# Side-chain replacements in a minibinder against an IS110 family transposase

The target is an IS110 family transposase from Bacillales.

Target sequence: MKTDKRDSIRLAQLLRAGELTSVWVPDEDHEALRDLIRARHDAREDLQCSRQRLVHFLLRHGIRPPQGVRNWSVKHREWLKRLTFERASQRIVFQEYLHAINEVEDRMKRIEAQIHEEALQSEHAPVIQALQTLRGVAEVTAVTLVAEIGQFSRFSTQDN

Starting binder sequence: SEAHRYLINILYNLQRILRGMQAIGKPEDKDDIELLKHLIRMLAARLGASVDEDMNIYNVDWDQ

A model of the two together, with the target as the first chain:
């Protein structure tokens, strides 16, 4: 069984020798990958906005999380679940802010699961894995690079 | 856009990784250095930015 590191070394060697090039001609699979990555960016923005709305609501009511509790940790989430409000409308609004965060988190998990599947199984998986051998390049970054800057063809000799 | 700014952040992060490898100068990093240079050039071109022979990045438009 080949390791991802050996595949990555071969791809880097081919790229240096001019055996791999970036091809900017999109096909349906490449455009689908780009759509997936952009949906993840949108979901991440939605998550930040949903979290900010909750935080601003709590601050307006003078509520701050316990000191030493990391934001959105298990302890932070459990503390949020124990909060109560005097008015029914405030309790409903608080619960809706929590539900919105949970819904976006679930959407993020589904999108990231598909990104992981693409990193392992798509026709782009060898390049995605090769990029991950670079220090500081995580899976989402590698998929983003493939999605946004083009395909790398192992057999193209004419892209100069 | 948020996607565009994210790509710019990746571009600068790749440059930072490149500068670190160049400063250390390990022979085993030679292939990785060349790969990083290719990635930086391709991503910069995608973003409409420019890269010189020393891998300095300029003409970055954050507001697309």
């Amino acid at each position: 069984m080949k390791t991802d590191k050996r595949d990555s070394i071969r791809l880097a060697q081919l790229l240096r020798a001019g055996e791999l090039t970036s091809v900017w001609v999109p096909d349906e699979d490449h455009e689908a990958l780009r759509d997936l990555i952009r949906a993840r960016h949108d979901a991440r923005e939605d998550l930040q906005c949903s979290r900010q709305r909750l935080v601003h609501f709590l601050l307006r009511h003078g509520i701050r999380p316990p000191q030493g509790v990391r934001n959105w940790s298990v302890k932070h989430r459990e503390w949020l679940k124990r909060l109560t409000f005097e008015r029914a409308s405030q309790r409903i609004v608080f619960q809706e802010y929590l539900h919105a965060i949970n819904e976006v988190e679930d959407r993020m998990k589904r999108i990231e699961a598909q990104i992981h599947e693409e990193a392992l199984q798509s026709e782009h998986a060898p390049v995605i894995q090769a990029l991950q051998t670079l220090r500081g390049v995580a899976e989402v970054t590698a998929v983003t690079l493939v999605a946004e800057i083009g395909q790398f063809s192992r057999f193209s000799t004419q892209d100069n | 856009s948020e996607a565009h700014r994210y790509l710019i952040n990746i571009l600068y992060n790749l440059q930072r990784i490149l500068r670190g490898m160049q400063a250390i100068g390990k022979p085993e990093d030679k292939d990785d250095i060349e790969l990083l240079k290719h990635l930086i050039r391709m991503l910069a071109a995608r973003l409409g930015a420019s890269v010189d022979e020393d891998m300095n990045i300029y003409n970055v438009d954050w507001d697309q």

All structures and outcomes described here are computed predictions, not measurements.

## 1. Leu39Phe

Replacing Leu39 in the binder's second helix with phenylalanine is predicted to weaken binding. Neither the starting design nor this mutant can be placed reliably on the target, so contacts cannot explain the difference. The starting design remains the reference, the best design so far and the one on which the next mutant is built.

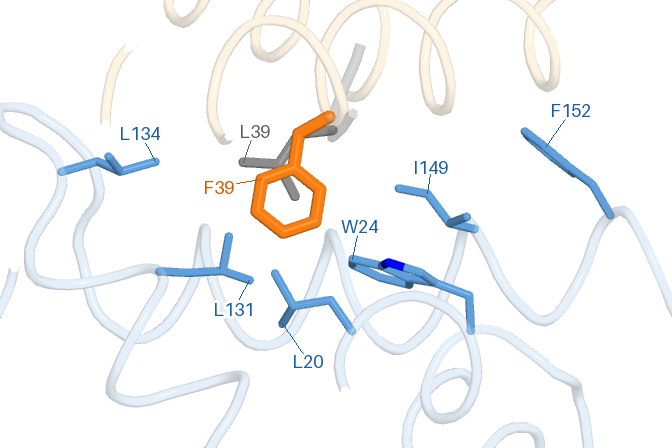
Binder replacement Leu39Phe, with the old side chain in gray, the new one in orange, and target residues including Leu131, Leu134 and Ile149 in blue. The close-ups each come from a single predicted structure, whose polar contacts are dashed; only those that persist from model to model count as bonds in the text.

## 2. Met21Tyr

With Met21Tyr, in the first helix, predicted affinity rises sharply. The binder previously had no dependable placement; now its tyrosine lies against target Arg135 and hydrogen-bonds to that residue's backbone. A ring tipped with a hydroxyl can do both at once, which may help settle the binder against this loop. The mutant becomes the reference.

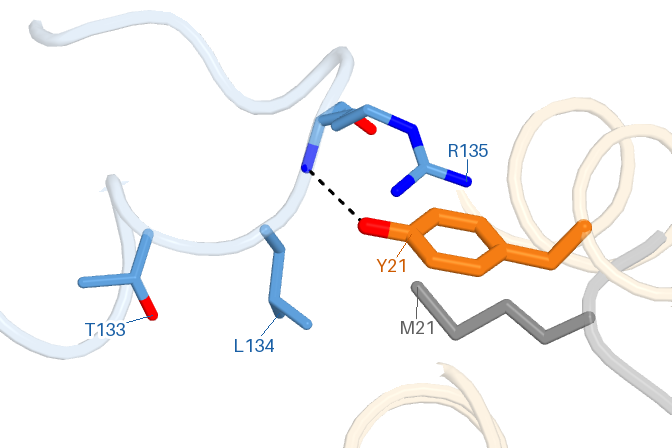
Met21Tyr beside target Thr133, Leu134 and Arg135.

## 3. Arg46Asp

The second-helix replacement Arg46Asp underperforms the reference in silico. Although close to the like charge of target Arg38, the arginine forms a salt bridge with target Glu148 and a hydrogen bond to its backbone. Aspartate makes neither and rests on target Phe152, while contacts around target Leu15 and Arg16 rearrange. A short, acidic side chain is probably a poor partner for Glu148.

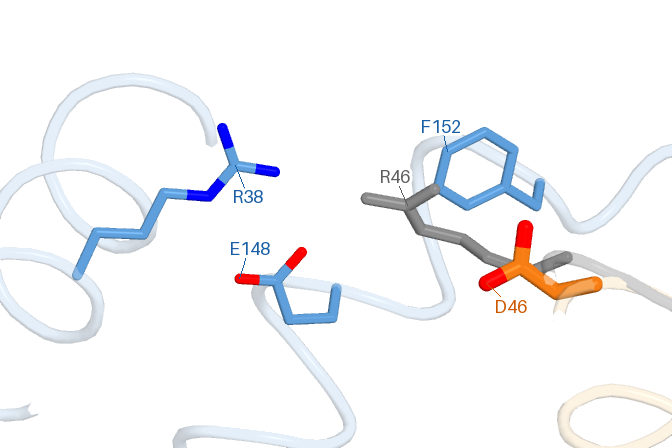
Arg46Asp with target Arg38, Glu148 and Phe152.

## 4. Arg46Lys

Arg46Lys leaves predicted binding essentially unchanged. Lysine touches target Glu148 and preserves the hydrogen bond to its backbone, but not the salt bridge. Taken with the aspartate result, this suggests that a long, positive hydrogen-bond donor is sufficient. The reference keeps arginine, as ties are not carried forward.

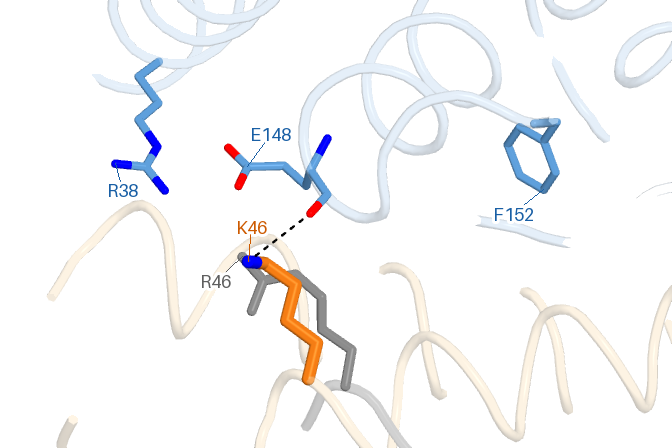
Arg46Lys with target Arg38, Glu148 and Phe152.

## 5. Leu43Tyr

The Leu43Tyr mutant, altered in the second helix, is a poorer predicted binder. Leucine sits against target Ile149; tyrosine retains that contact, reaches target Leu145 and hydrogen-bonds to its backbone. These added contacts do not explain the decline, though fitting a large, partly polar ring among aliphatic side chains may carry a cost.

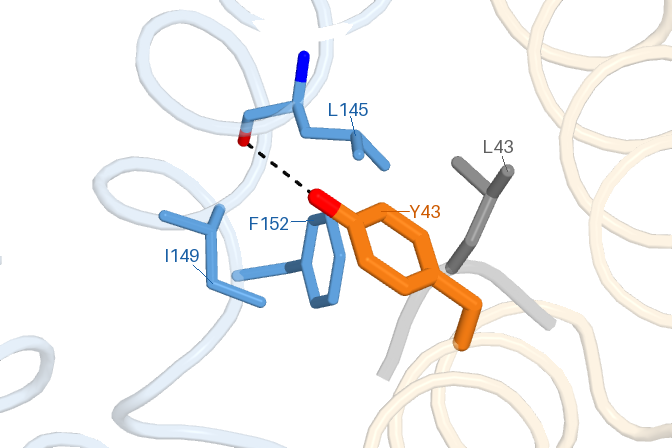
Leu43Tyr near target Leu145, Ile149 and Phe152.

## 6. Ile24Trp

Ile24Trp, in the first helix, ties with the reference by the score. Isoleucine only grazes target Arg135, and tryptophan finds no lasting partner. Elsewhere, binder Met42 and Arg46 gain packing while binder Asp32 loses its salt bridge to target Arg16. Position 24 appears too peripheral for extra bulk to help.

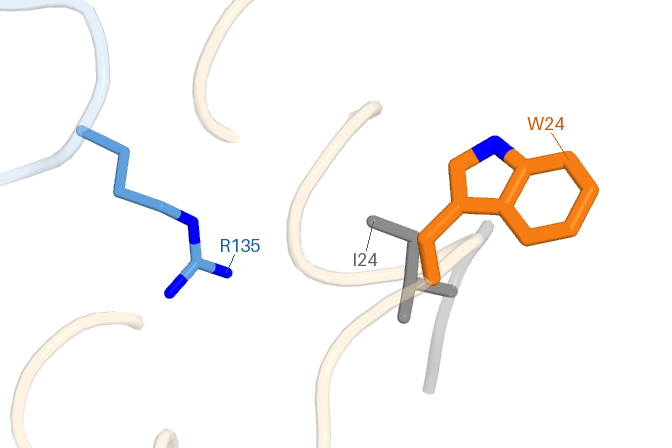
Ile24Trp and target Arg135.

## 7. Leu35Tyr

Predicted affinity falls with Leu35Tyr in the second helix. Leucine contacts target Leu15, Arg16 and Leu134, whereas tyrosine keeps Leu15 and exchanges the others for Leu131. The longer, more polar side chain plausibly fits less well where the target's helix and loop come together.

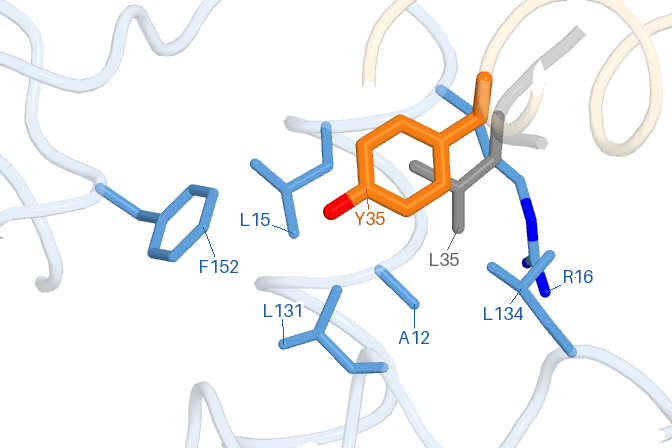
Leu35Tyr among target residues including Leu15, Arg16, Leu131 and Leu134.

## 8. Leu35Ile

Leu35Ile performs about as well as the reference in silico. Isoleucine trades leucine's partners for target Leu11 and Ala12, and binder Asp31 and Asp32 lose touch with target Arg16. Compact aliphatic character may therefore matter more here than the exact contacts.

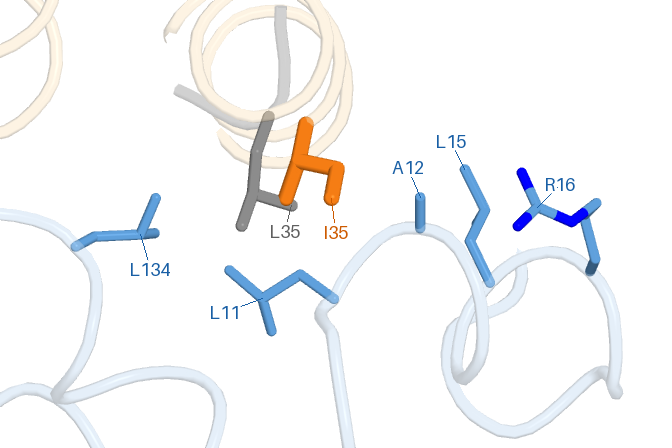
Leu35Ile with target Leu11, Ala12, Leu15, Arg16 and Leu134.

## 9. Leu39Trp

The Leu39Trp mutant is inferior by the score. Leucine rests on target Leu131, while tryptophan also reaches Val127, Leu145 and Ile149. Meanwhile, binder Asp31 and Asp32 part from target Arg16, which binder His38 now touches, and binder Leu35 leaves target Leu15. The bulky indole may gain its contacts by disturbing the fit of the second helix.

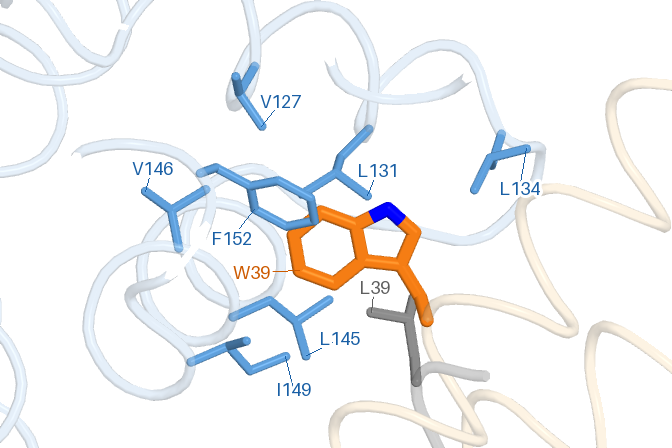
Leu39Trp among target residues including Val127, Leu131, Leu145 and Ile149.

## 10. Ala3Tyr

Ala3Tyr, near the start of the first helix, is predicted to strengthen binding. Alanine scarcely reaches target His41. Tyrosine lies against target Ile37, Arg38, His41 and Glu148, with a hydrogen bond to Glu148 and a backbone hydrogen bond to His41. Covering this helical surface apparently outweighs the loss of the contacts that binder Asp32 and Leu35 made with target Arg16. This mutant, carrying Tyr3 and Tyr21, becomes the reference.

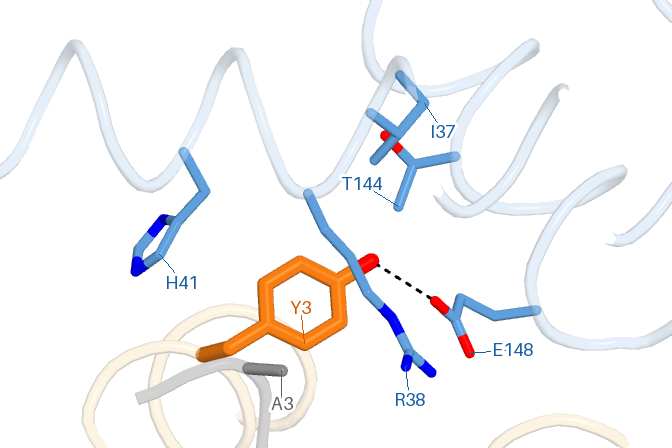
Ala3Tyr with target Ile37, Arg38, His41, Thr144 and Glu148.

## 11. Ile10Glu

Predicted affinity holds steady with the first-helix replacement Ile10Glu. Packing against target Thr144 gives way to a hydrogen bond with target Thr141. The binder also shifts, so that its Tyr6 hydrogen-bonds to Thr144 and its Ile17 meets target Val137. Threonines offer both methyl and hydroxyl groups, which may explain why either chemistry is tolerated.

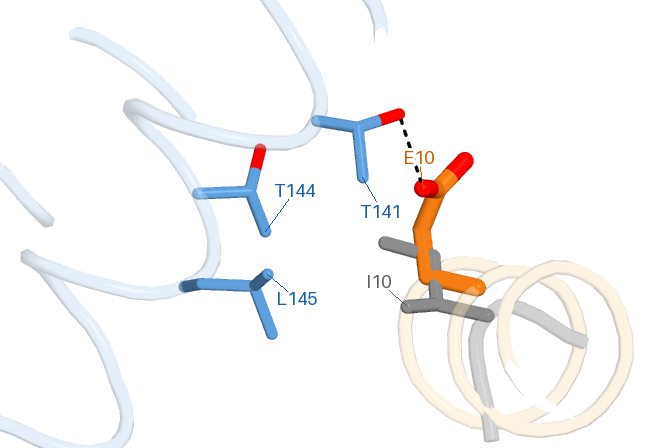
Ile10Glu beside target Thr141, Thr144 and Leu145.

## 12. Asp32Gln

Asp32Gln, in the second helix, gives a comparable predicted binder. Both side chains touch target Leu134, and glutamine adds target Lys5. Binder Asp29 gains a salt bridge to Lys5, and binder Asp31 engages target Ile9 and Gln13. These extra contacts near the target's N-terminus bring no evident advantage.

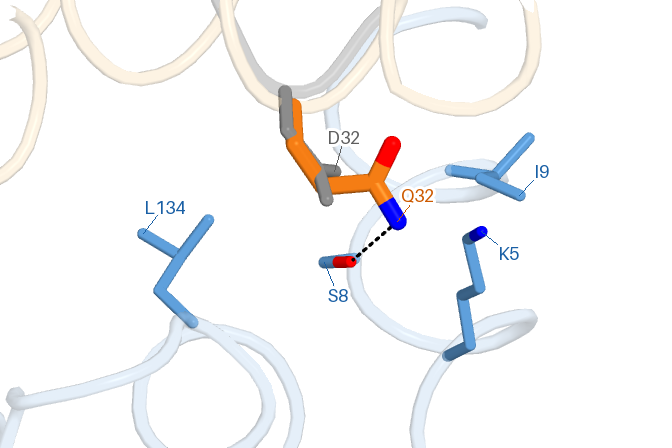
Asp32Gln with target Lys5, Ser8, Ile9 and Leu134.

## 13. Glu34Gln

The Glu34Gln mutant is level with the reference by the score. At this second-helix position, glutamate has no persistent partner on the target and glutamine merely brushes target Arg16. The charge seems to matter little at the rim of the interface.

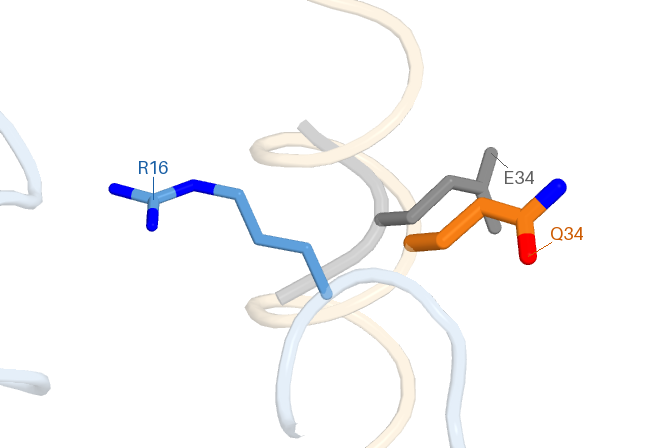
Glu34Gln and target Arg16.

## 14. Tyr21Leu

Tyr21Leu has no appreciable effect on predicted binding. Leucine gives up both the packing and the hydrogen bond with target Arg135 and makes no stable contact in their place. Those interactions are thus dispensable in this background, despite the large gain from Met21Tyr. Binder Tyr3 may now compensate, or part of that gain may have come from removing methionine; the contacts do not settle this. The reference retains Tyr21.

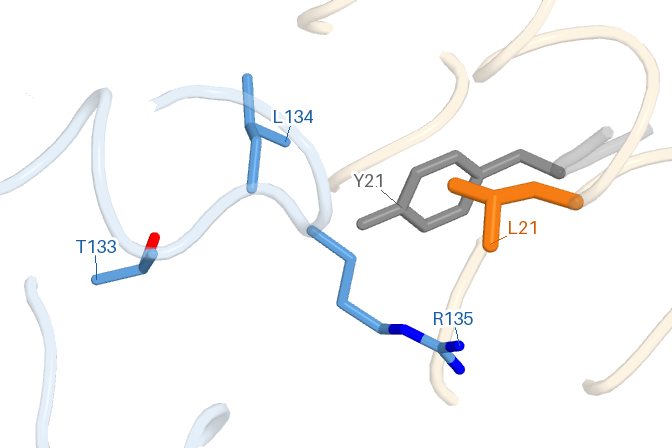
Tyr21Leu beside target Thr133, Leu134 and Arg135.

## 15. Asn13His

In the first helix, Asn13His matches the reference in silico. Asparagine makes only glancing contact with target Gly136, whereas histidine hydrogen-bonds to its backbone. The new bond may do little more than replace one that the loop would make with water.

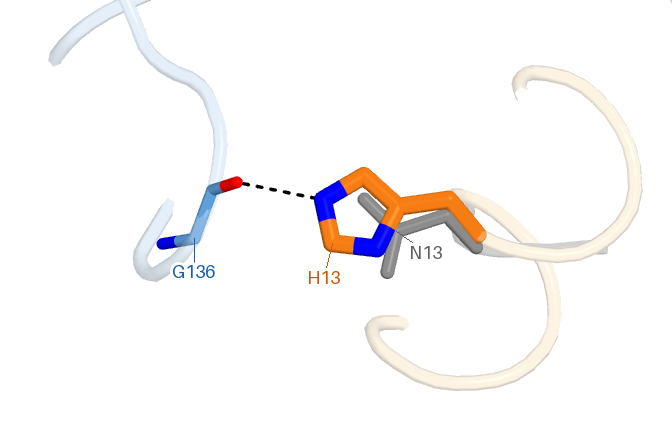
Asn13His and target Gly136.

## 16. Asp29Glu

Predicted affinity is about the same after Asp29Glu in the second helix. Either acid forms a salt bridge with target Arg135, whose flexible side chain can presumably accommodate the difference in length.

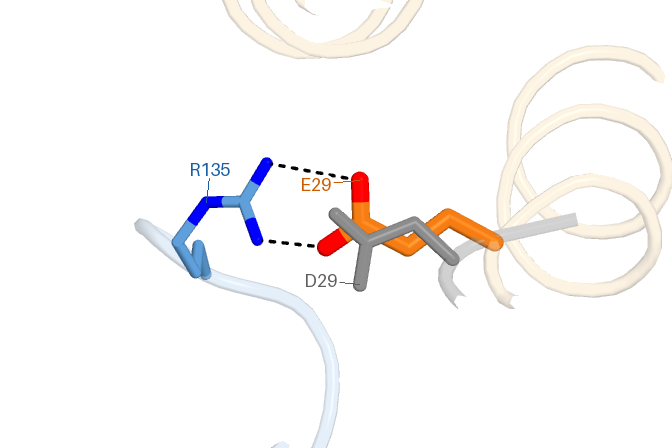
Asp29Glu and target Arg135.

## 17. Leu39Ile

Leu39Ile is neither superior nor inferior by the score. Isoleucine maintains the contact with target Leu131 and adds target Leu145. Since phenylalanine and tryptophan both underperform in earlier backgrounds, this hydrophobic site seems to suit a medium-sized aliphatic side chain.

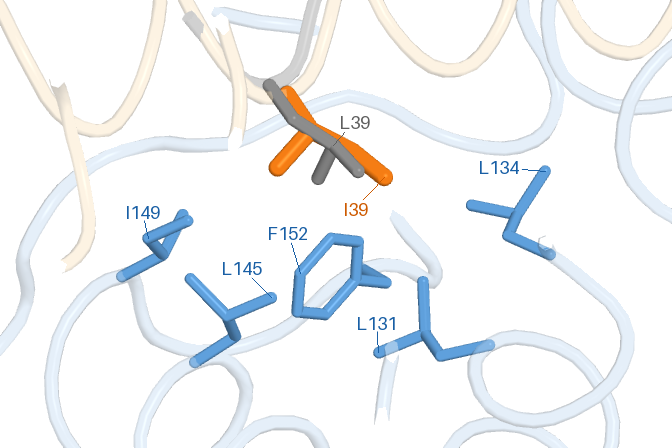
Leu39Ile among target residues including Leu131, Leu134 and Leu145.

## 18. Tyr3Phe

The Tyr3Phe mutant is predicted to bind about as well as the reference. Phenylalanine loses the hydrogen bonds but still lies against target Ile37, Arg38, His41 and Glu148. The advantage over alanine therefore probably comes from the ring rather than the hydroxyl. The reference keeps Tyr3.

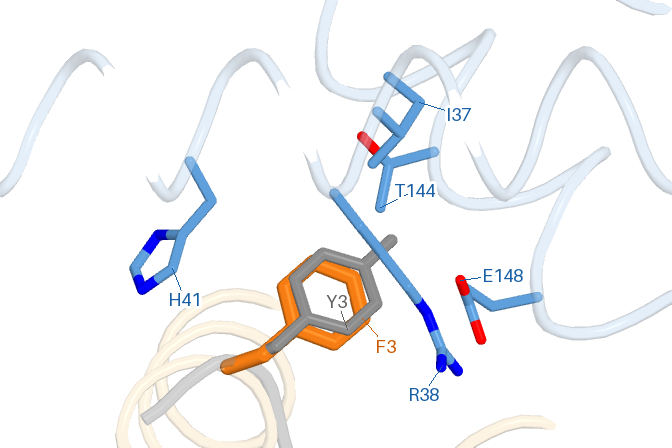
Tyr3Phe with target Ile37, Arg38, His41, Thr144 and Glu148.

## Best design and target preferences

The best design combines Ala3Tyr and Met21Tyr. It is a far better predicted binder than the starting design, and its interface is modelled with confidence.

Final binder sequence: SEYHRYLINILYNLQRILRGYQAIGKPEDKDDIELLKHLIRMLAARLGASVDEDMNIYNVDWDQ

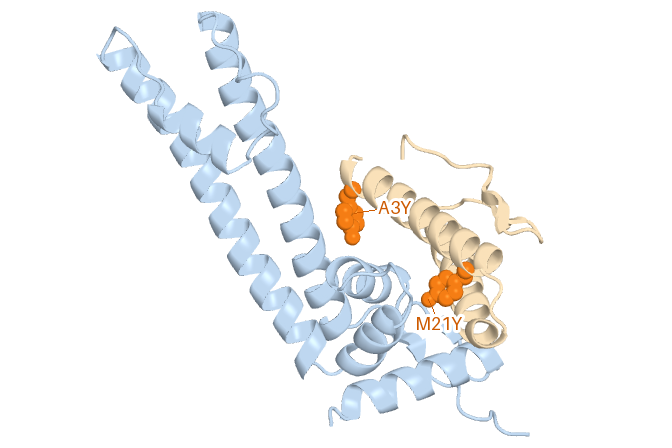
The whole final complex, with the target in pale blue, the binder in pale orange, and the side chains changed by Ala3Tyr and Met21Tyr as orange spheres.

On the binder's first helix, the predictions favor an aromatic ring at position 3, against target Ile37, Arg38, His41 and Glu148. They also favor tyrosine over methionine at position 21, beside target Arg135, although leucine serves equally once Tyr3 is present. Between these sites, binder Tyr6, Leu7, Ile10, Leu14 and Ile17 line the interface, with glutamate tolerated at position 10.

On the second helix, the predictions favor medium-sized aliphatic side chains facing target Leu15, Leu131, Leu134 and Ile149: leucine or isoleucine at positions 35 and 39, and leucine at 43. Charged residues flank this strip, with either acid at position 29 pairing with target Arg135, and arginine or lysine at 46 reaching the backbone of target Glu148.

The predictions disfavor aspartate at binder position 46 and the aromatic replacements tried at 35, 39 and 43, even where these add contacts. Extra bulk or hydrogen bonds at the rim bring no predicted gain.